Biochemist: The target is an N-acetyltransferase from Bacteroidota.

Target sequence: MNKEVILNEAEHRFEIQNPEGIAFVEFNLFRNGIVFTHTEVPPALEGNGLAGALAKHVLEYAKAQNWEVLPLCPYIKGYIDRHDEYKSISSLHREK

Starting minibinder: DSINEEIKKLIKQIIELAKKYKYSPKAQRALKTLIALILYLLAQKDEGVNVEEILDIIEDIAEENFPEEVAKLFRRIIRLLRKRFQ

Folding the sequences together gives this model.
Amino acid sequence: MNKEVILNEAEHRFEIQNPEGIAFVEFNLFRNGIVFTHTEVPPALEGNGLAGALAKHVLEYAKAQNWEVLPLCPYIKGYIDRHDEYKSISSLHREK
Amino acid sequence: DSINEEIKKLIKQIIELAKKYKYSPKAQRALKTLIALILYLLAQKDEGVNVEEILDIIEDIAEENFPEEVAKLFRRIIRLLRKRFQ
């Protein structure tokens, strides 16, 4: 099973591609950051840690870009809930 | 409440104006994202969310992707949301 995350700029999503389907995180960019809007793992690929691999990758990518993250996607938000190292870059996790 | 109803009315106006424009795929994704952000804030009761940061993101995306006629409606929604969270 392929677990490599690639950036599909044309479709505005990060992807893991396999013969059984594409697991992905959709996004939109804004001036100094990224909104993660939807995460999907095809049923045939479930239980292989692909959503977690996507979450780690996209958050490390945003961190390397020095971007603010708005995790509207429930999976990415939940991932940040459990991984304190990303809370400082998240608009939903910073204290007012 | 009346603020929420006015925002929903403005969303309907934006959708109707959007039918007048030929959407690029970029603009279609932006519209979907902006509606999701607005509905997210409408579902919030308070508190613990940095509303001003999210409103700035809405404004940035709206200005980048839509003509002034539509962007003005998003700016009005932003003002109403700011008022709701005071």
């Amino acid at each position: 099973m392929n677990k490599e995350v690639i950036l599909n700029e044309a479709e505005h999503r990060f992807e893991i591609q396999n013969p059984e389907g594409i697991a992905f995180v959709e996004f939109n960019l804004f001036r100094n950051g990224i909104v993660f809007t939807h995460t999907e793992v095809p049923p045939a690929l479930e239980g292989n840690g692909l959503a977690g691999a996507l979450a780690k990758h996209v958050l490390e990518y945003a961190k390397a870009q020095n971007w603010e993250v708005l995790p509207l996607c429930p999976y990415i938000k939940g991932y940040i809930d459990r991984h304190d190292e990303y809370k400082s870059i998240s608009s939903l996790h910073r204290e007012k | 409440d009346s603020i929420n109803e006015e925002i929903k009315k403005l969303i309907k106006q934006i959708i109707e104006l959007a039918k007048k424009y030929k959407y690029s795929p970029k603009a279609q994704r932006a519209l979907k994202t902006l509606i999701a952000l607005i509905l997210y804030l409408l579902a919030q009761k308070d508190e613990g969310v940095n509303v001003e940061e999210i409103l700035d993101i809405i404004e940035d995306i709206a200005e980048e992707n839509f003509p002034e006629e539509v962007a003005k409606l998003f700016r009005r929604i932003i003002r109403l949301l700011r008022k709701r969270f005071q």

None of these binders has been made or assayed, so every structure and binding effect is a prediction.

What happens when binder Glu53, in helix 3, goes to Met?

Structural biologist: The rank hardly moves, so Glu53 stays. Glutamate forms a salt bridge with target Arg94 but sits near the like charge of target Glu68. Methionine removes both effects, which may cancel, and rests against target Glu68 and Ser91.

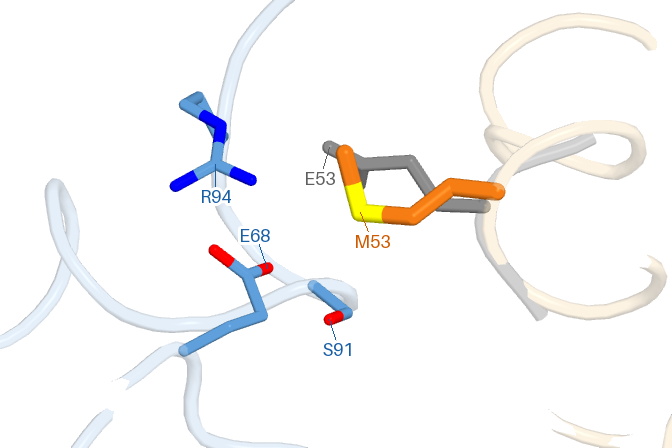
Glu53 to Met near target Glu68, Ser91 and Arg94, with the old side chain gray, the new one orange and target residues blue. Each close-up shows one of several predicted models, with close polar atoms joined by dashes; the text counts only contacts that most of the models share.

Biochemist: And Ile57 to Glu, in the same helix?

Structural biologist: It is predicted to bind far worse. Isoleucine lies against target Phe30 and Leu70, and the variant has no reliable docking position. Burying a charge on that hydrophobic patch is probably costly.

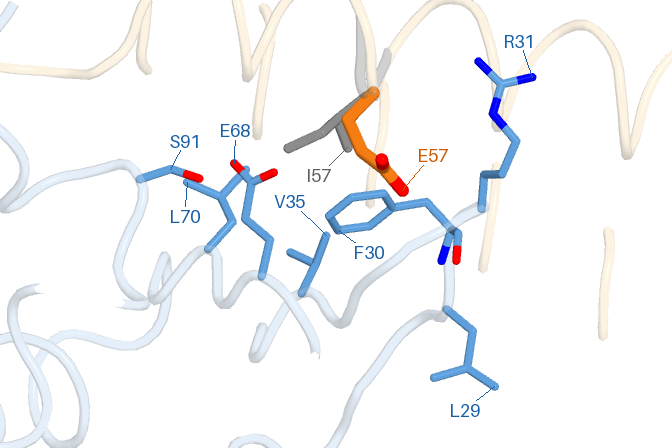
Ile57 to Glu, laid onto the earlier pose, near target Phe30, Val35 and Leu70.

Biochemist: What about Arg29 to Ala, Glu53 to Phe and Asp60 to Ile together?

Structural biologist: That ranks worse, and its placement is uncertain. It gives up the hydrogen bond from Arg29, in helix 2, to target His12, along with the salt bridges from Glu53 to target Arg94 and Asp60 to target Arg31. Any of these losses could matter.

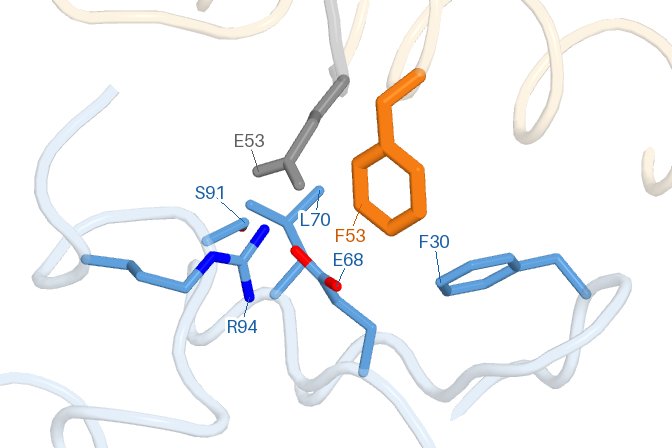
Glu53 to Phe near target Glu68, Ser91 and Arg94.

Biochemist: How do Thr33 to Asn, Asn50 to Trp and Ile57 to Thr fare?

Structural biologist: They finish about level and are not kept. The binder docks differently, with the loop's Trp50 spread across target Phe30, Val35 and Leu70. Asn33 hydrogen-bonds to target Asn28 and Thr37, which threonine packed against, while Thr57 keeps target Phe30 but loses Leu70. The shifted pose obscures each replacement's worth.

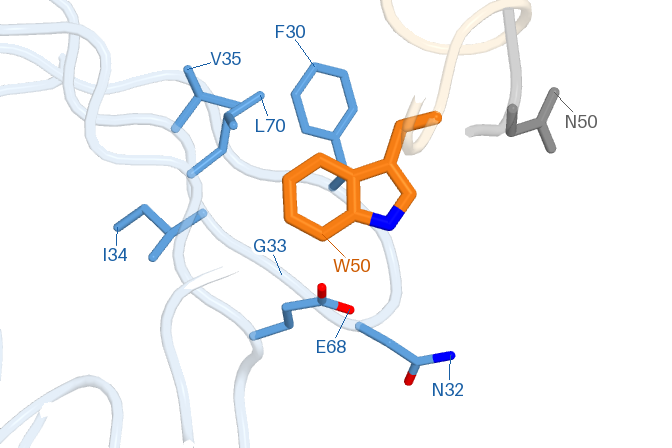
Asn50 to Trp, with the old binder laid onto the new pose, near target Phe30, Val35 and Leu70.

Biochemist: What do Leu37 to Ile, in helix 2, and Val49 to Leu, in the loop, do?

Structural biologist: They come out far ahead in the prediction, and this becomes the current lead. Ile37 covers target Leu70 and Leu72 just as leucine did. Val49 only grazed target Lys96, whereas the longer Leu49 reaches target Leu92. A closer hydrophobic fit is plausible, though neither replacement can take the credit alone.

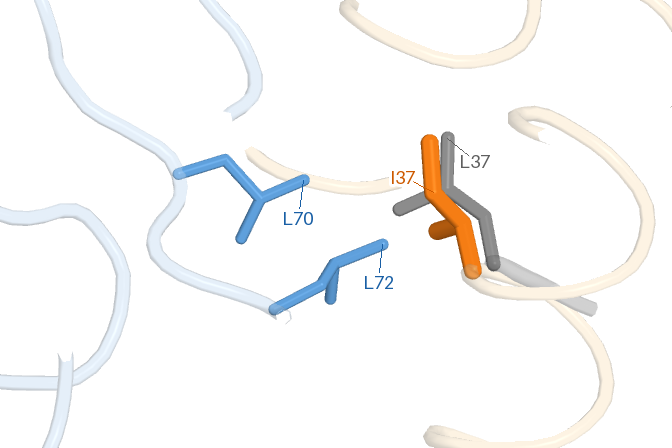
Leu37 to Ile beside target Leu70 and Leu72.

Biochemist: On that lead, what of Arg29 to Phe, Ala30 to Val and Asn50 to Gln?

Structural biologist: The design ranks much worse. Phe29 lies along target His12, Glu26, Phe27 and Asn28 but cannot make arginine's hydrogen bond. Val30, like alanine, scarcely meets target Asn28, and Gln50 loosens the contact with target Lys96. The missing hydrogen bond is one suspect.

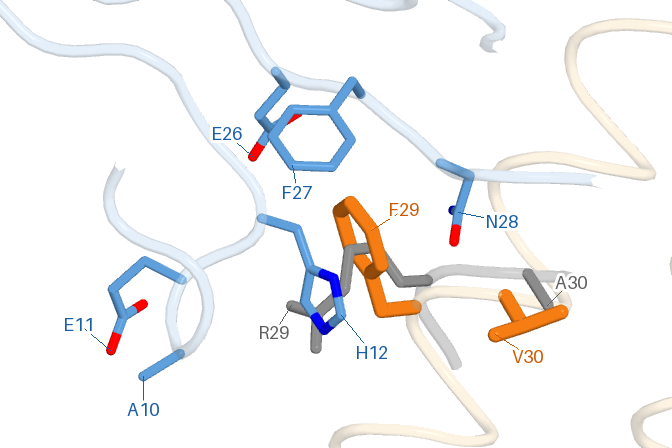
Arg29 to Phe and Ala30 to Val near target His12, Glu26, Phe27 and Asn28.

Biochemist: What does Glu53 to Pro give?

Structural biologist: It is expected to enhance affinity greatly, and it joins the current lead. Proline nestles against target Ser91 and Arg94. Binder Asn50 gains a hydrogen bond to the backbone of target Glu95, and binder Ile54 reaches target Ser91, although the salt bridges to target Arg94 and Arg31 go.

Methionine also removed the charge beside target Glu68, without benefit in the starting design. So I infer that proline's rigid ring matters, perhaps by setting the shape where the loop enters helix 3.

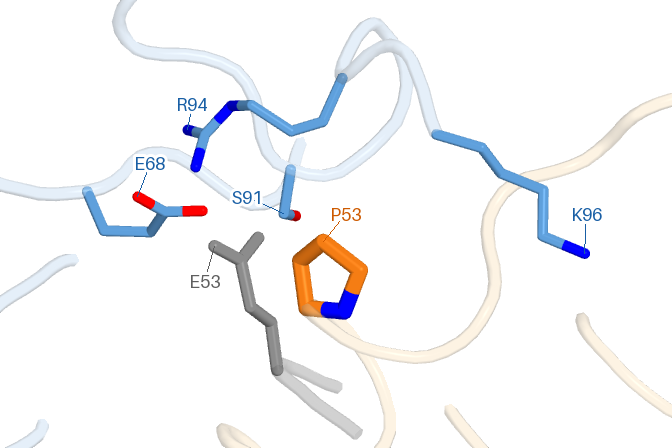
Glu53 to Pro near target Glu68, Ser91, Arg94 and Lys96.

Biochemist: Suppose Ile37 goes to Phe, Leu49 to Ala and Ile57 to Val.

Structural biologist: Then the prediction puts it far behind, with no dependable pose. Ile37 and Ile57 both rest on target Leu70, so enlarging one and trimming the other may spoil the fit. Ala49 also shortens a side chain that brushes target Leu92.

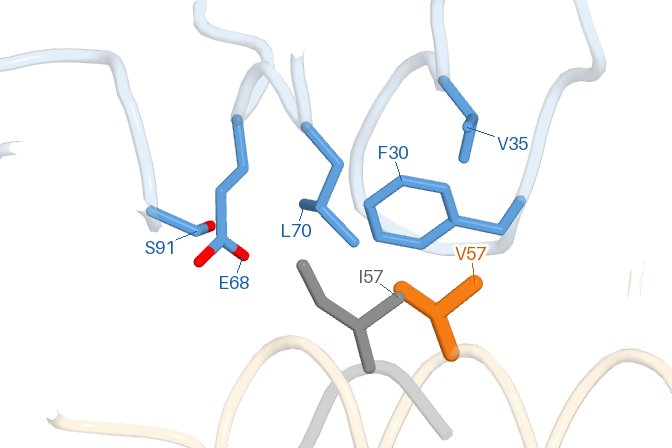
Ile57 to Val near target Phe30, Val35 and Leu70.

Biochemist: And Ala36 to Ile, in helix 2, with Ile54 to Phe, in helix 3?

Structural biologist: The pair is predicted to bind much worse. Ile36 reaches target Thr37 and Leu72, where alanine hardly touched. But Phe54, while keeping target Leu70 and Leu92, loses Ser91, and binder Asn50 lets go of target Glu95. The bulky ring may push this region away.

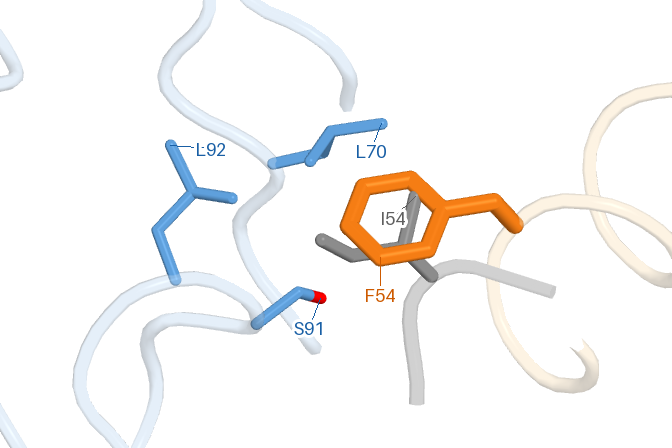
Ile54 to Phe beside target Leu70, Ser91 and Leu92.

Biochemist: How does Asn50 to Asp do alone?

Structural biologist: It ranks worse. The hydrogen bond to target Glu95 gives way to a backbone-to-backbone one with target Arg94, and binder Pro53 loses its contacts with target Ser91 and Arg94. Aspartate lacks asparagine's side-chain hydrogen donor, which may reseat the loop unfavorably in this design.

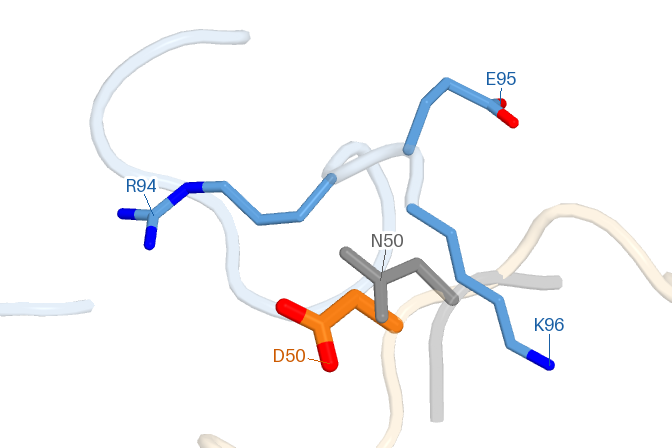
Asn50 to Asp beside target Arg94, Glu95 and Lys96.

Biochemist: What about a round with Arg29 to Leu, Ile54 to Leu and Ile57 to Tyr?

Structural biologist: It falls far behind in the prediction and has no trustworthy pose. Leucine cannot hydrogen-bond to target His12, and both isoleucines on target Leu70 change shape, one to a large ring. Their separate costs are unknown.

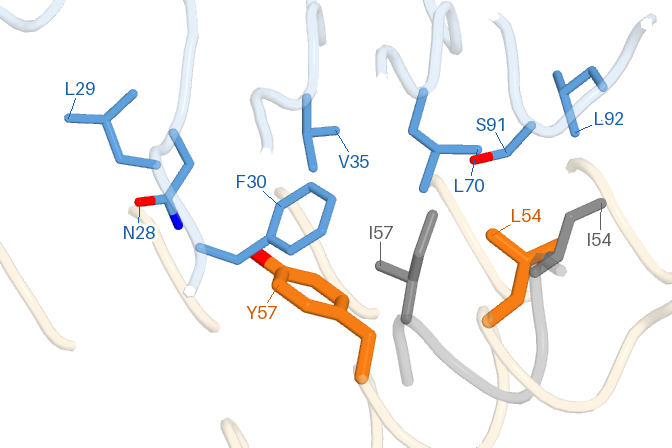
Ile57 to Tyr and Ile54 to Leu near target Phe30, Leu70, Ser91 and Leu92.

Biochemist: And Ala36 to Ser, Asn50 to Asp and Ile61 to Val?

Structural biologist: These are expected to reduce affinity sharply. Ser36 still only skims target Leu72, and Val61, in helix 3, still meets target Phe30. Asp50 again switches its hydrogen bond to target Arg94, binder Pro53 comes away, and binder Asp46 ends up near the like charge of target Glu95. The drop exceeds that of Asp50 alone, so the other replacements probably contribute.

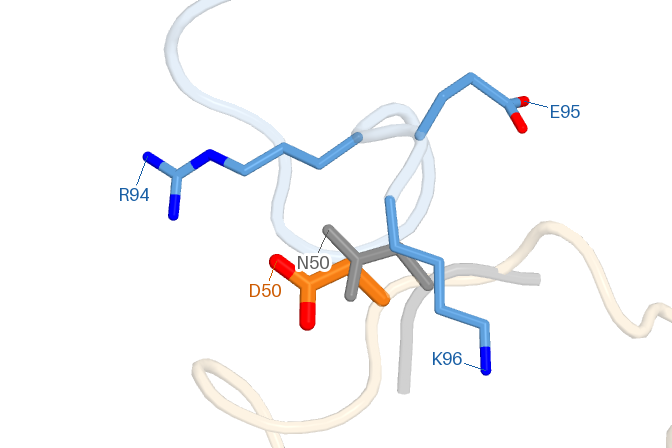
Asn50 to Asp near target Arg94, Glu95 and Lys96.

Biochemist: What does Arg29 to His do by itself?

Structural biologist: It ranks far worse. Histidine still touches target His12, but its hydrogen bond goes to the backbone of target Phe27, and the distant link from binder Asn50 to target Glu95 disappears. This single replacement suggests that arginine's long reach and bond to target His12 help position the whole binder.

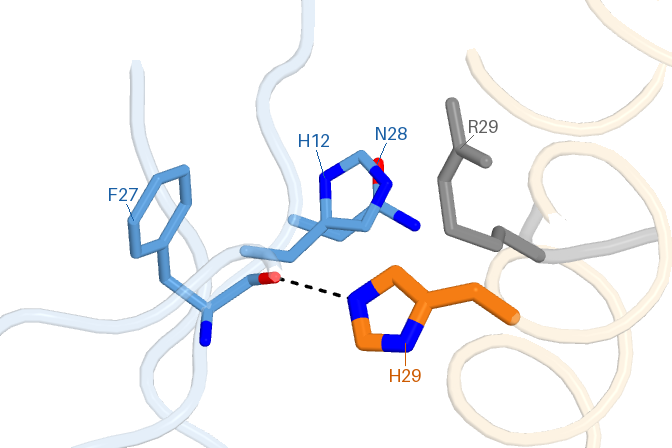
Arg29 to His beside target His12, Phe27 and Asn28.

Biochemist: How about Ala36 to Gln, Gly48 to Asn and Ile54 to Val?

Structural biologist: This design is predicted to bind better, and all three enter the current lead. Gln36 packs against target Thr37 and Leu72 and hydrogen-bonds to the backbone of that threonine, which isoleucine's side chain could not do. Asn48, in the loop, just brushes target Lys96, and Val54 keeps target Leu70 and Ser91 while releasing Leu92. The new hydrogen bond is an appealing explanation, but it is never examined alone.

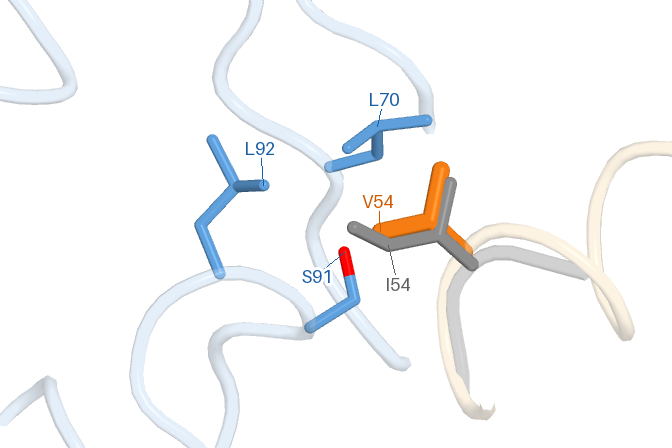
Ile54 to Val beside target Leu70, Ser91 and Leu92.

Biochemist: What happens with Pro67 to Ser?

Structural biologist: The rank is essentially unchanged, and proline stays. Neither residue at this loop position makes lasting contact with the target.

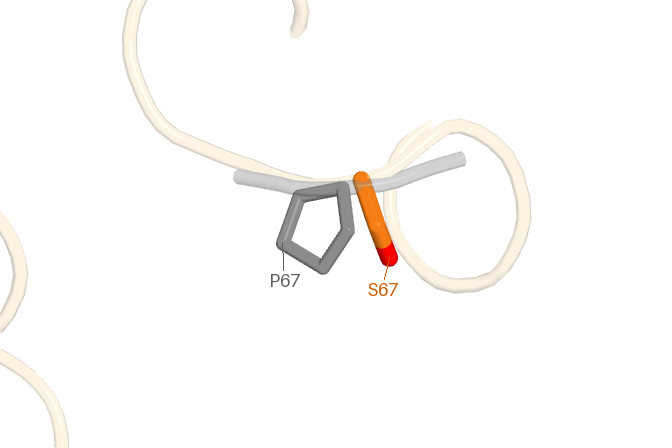
Pro67 to Ser, with no target residue close enough to draw.

Biochemist: And Tyr40 to Asp with Leu49 to Tyr?

Structural biologist: They come out far behind in the prediction. Tyr40, in helix 2, covers target Leu72 and Leu92, whereas aspartate only grazes Leu72. Tyr49 does reach target Leu92, but binder Val54 loses target Leu70 and Ser91. Putting a short, charged group in place of a ring on those leucines is the likelier cause.

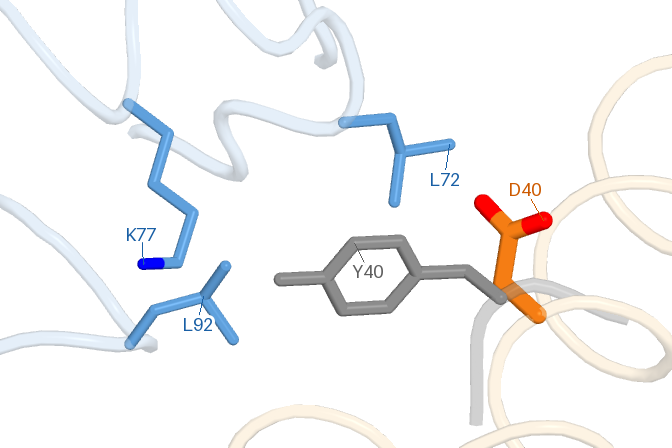
Tyr40 to Asp near target Leu72, Lys77 and Leu92.

Biochemist: What does Asn50 to Asp do in the current lead?

Structural biologist: Here it ranks about the same, and Asn50 stays. The hydrogen bond moves to target Arg94 as before, but Asp50 packs along target Arg94, Glu95 and Lys96, and binder Pro53 keeps its contacts. That may be why the earlier penalty vanishes: this replacement seems to depend on its surroundings.

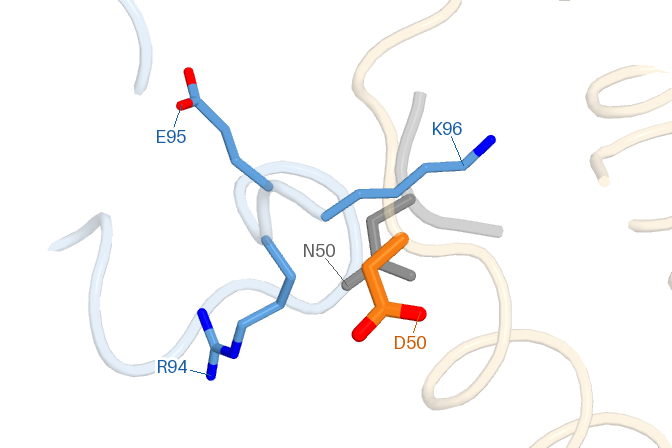
Asn50 to Asp alongside target Arg94, Glu95 and Lys96.

Biochemist: What about Asn4 to Asp and Leu39 to His?

Structural biologist: No real change in binding is predicted, and neither is kept. These positions, in helices 1 and 2, have no steady contact with the target before or after.

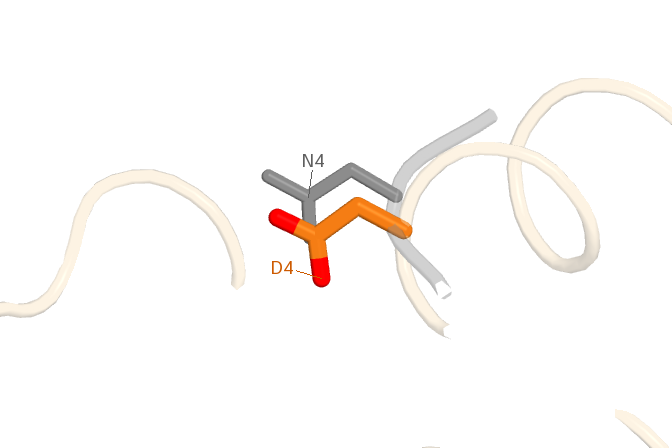
Asn4 to Asp, with no target residue within drawing range.

Biochemist: And Arg29 to Phe, Leu49 to Val and Glu64 to Leu?

Structural biologist: That ranks much worse. Phe29 again forfeits the hydrogen bond to target His12, and Val49 loses touch with the target. Leu64, in helix 3, trades a hydrogen bond to the backbone of target Arg31 for packing on target Phe30. Binder Gln36 and Asn50 lose their hydrogen bonds too, and the added hydrophobic contact apparently cannot compensate.

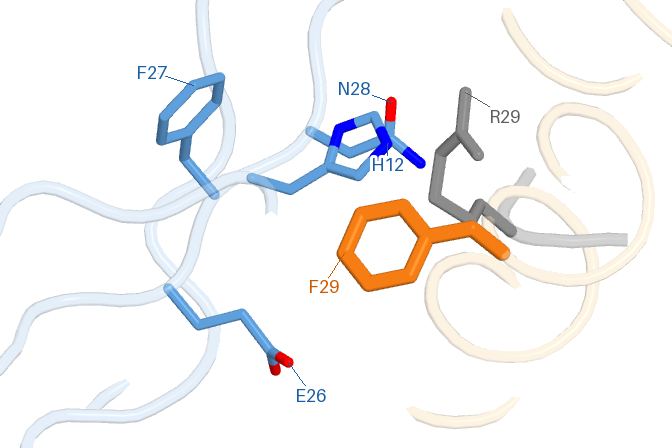
Arg29 to Phe beside target His12, Glu26, Phe27 and Asn28.

Biochemist: Which design is best overall?

Structural biologist: The one carrying Ala36 to Gln, Leu37 to Ile, Gly48 to Asn, Val49 to Leu, Glu53 to Pro and Ile54 to Val. It is predicted to bind far better than the start, with a confidently modelled interface.

Its sequence: DSINEEIKKLIKQIIELAKKYKYSPKAQRALKTLIQIILYLLAQKDENLNVEPVLDIIEDIAEENFPEEVAKLFRRIIRLLRKRFQ

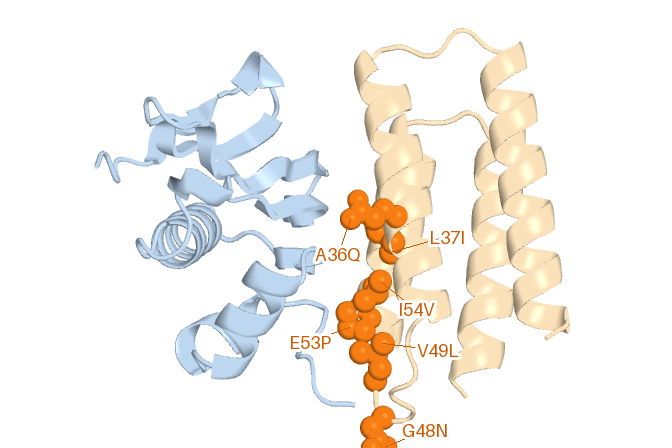
The final complex, with the target pale blue, the binder pale orange and side chains that differ from the start as orange spheres.

Biochemist: So what does this target want from a binder?

Structural biologist: The predictions favor hydrophobic cover for target Phe30, Leu70, Leu72 and Leu92, supplied by binder Ile37, Tyr40, Val54, Ile57 and Ile61. Around it they favor hydrogen bonds: binder Arg29 to target His12, binder Thr33 to target Asn28, and binder Gln36, Asn50 and Glu64 to the target's backbone. Proline suits binder position 53, against target Ser91 and Arg94, and Leu49 belongs to a favored pair with Ile37.

They argue against replacing binder Arg29 or putting a charge at position 57. Less certainly, since these came with other replacements, they disfavor aspartate at binder position 40 and aromatic rings at 37, 54 or 57.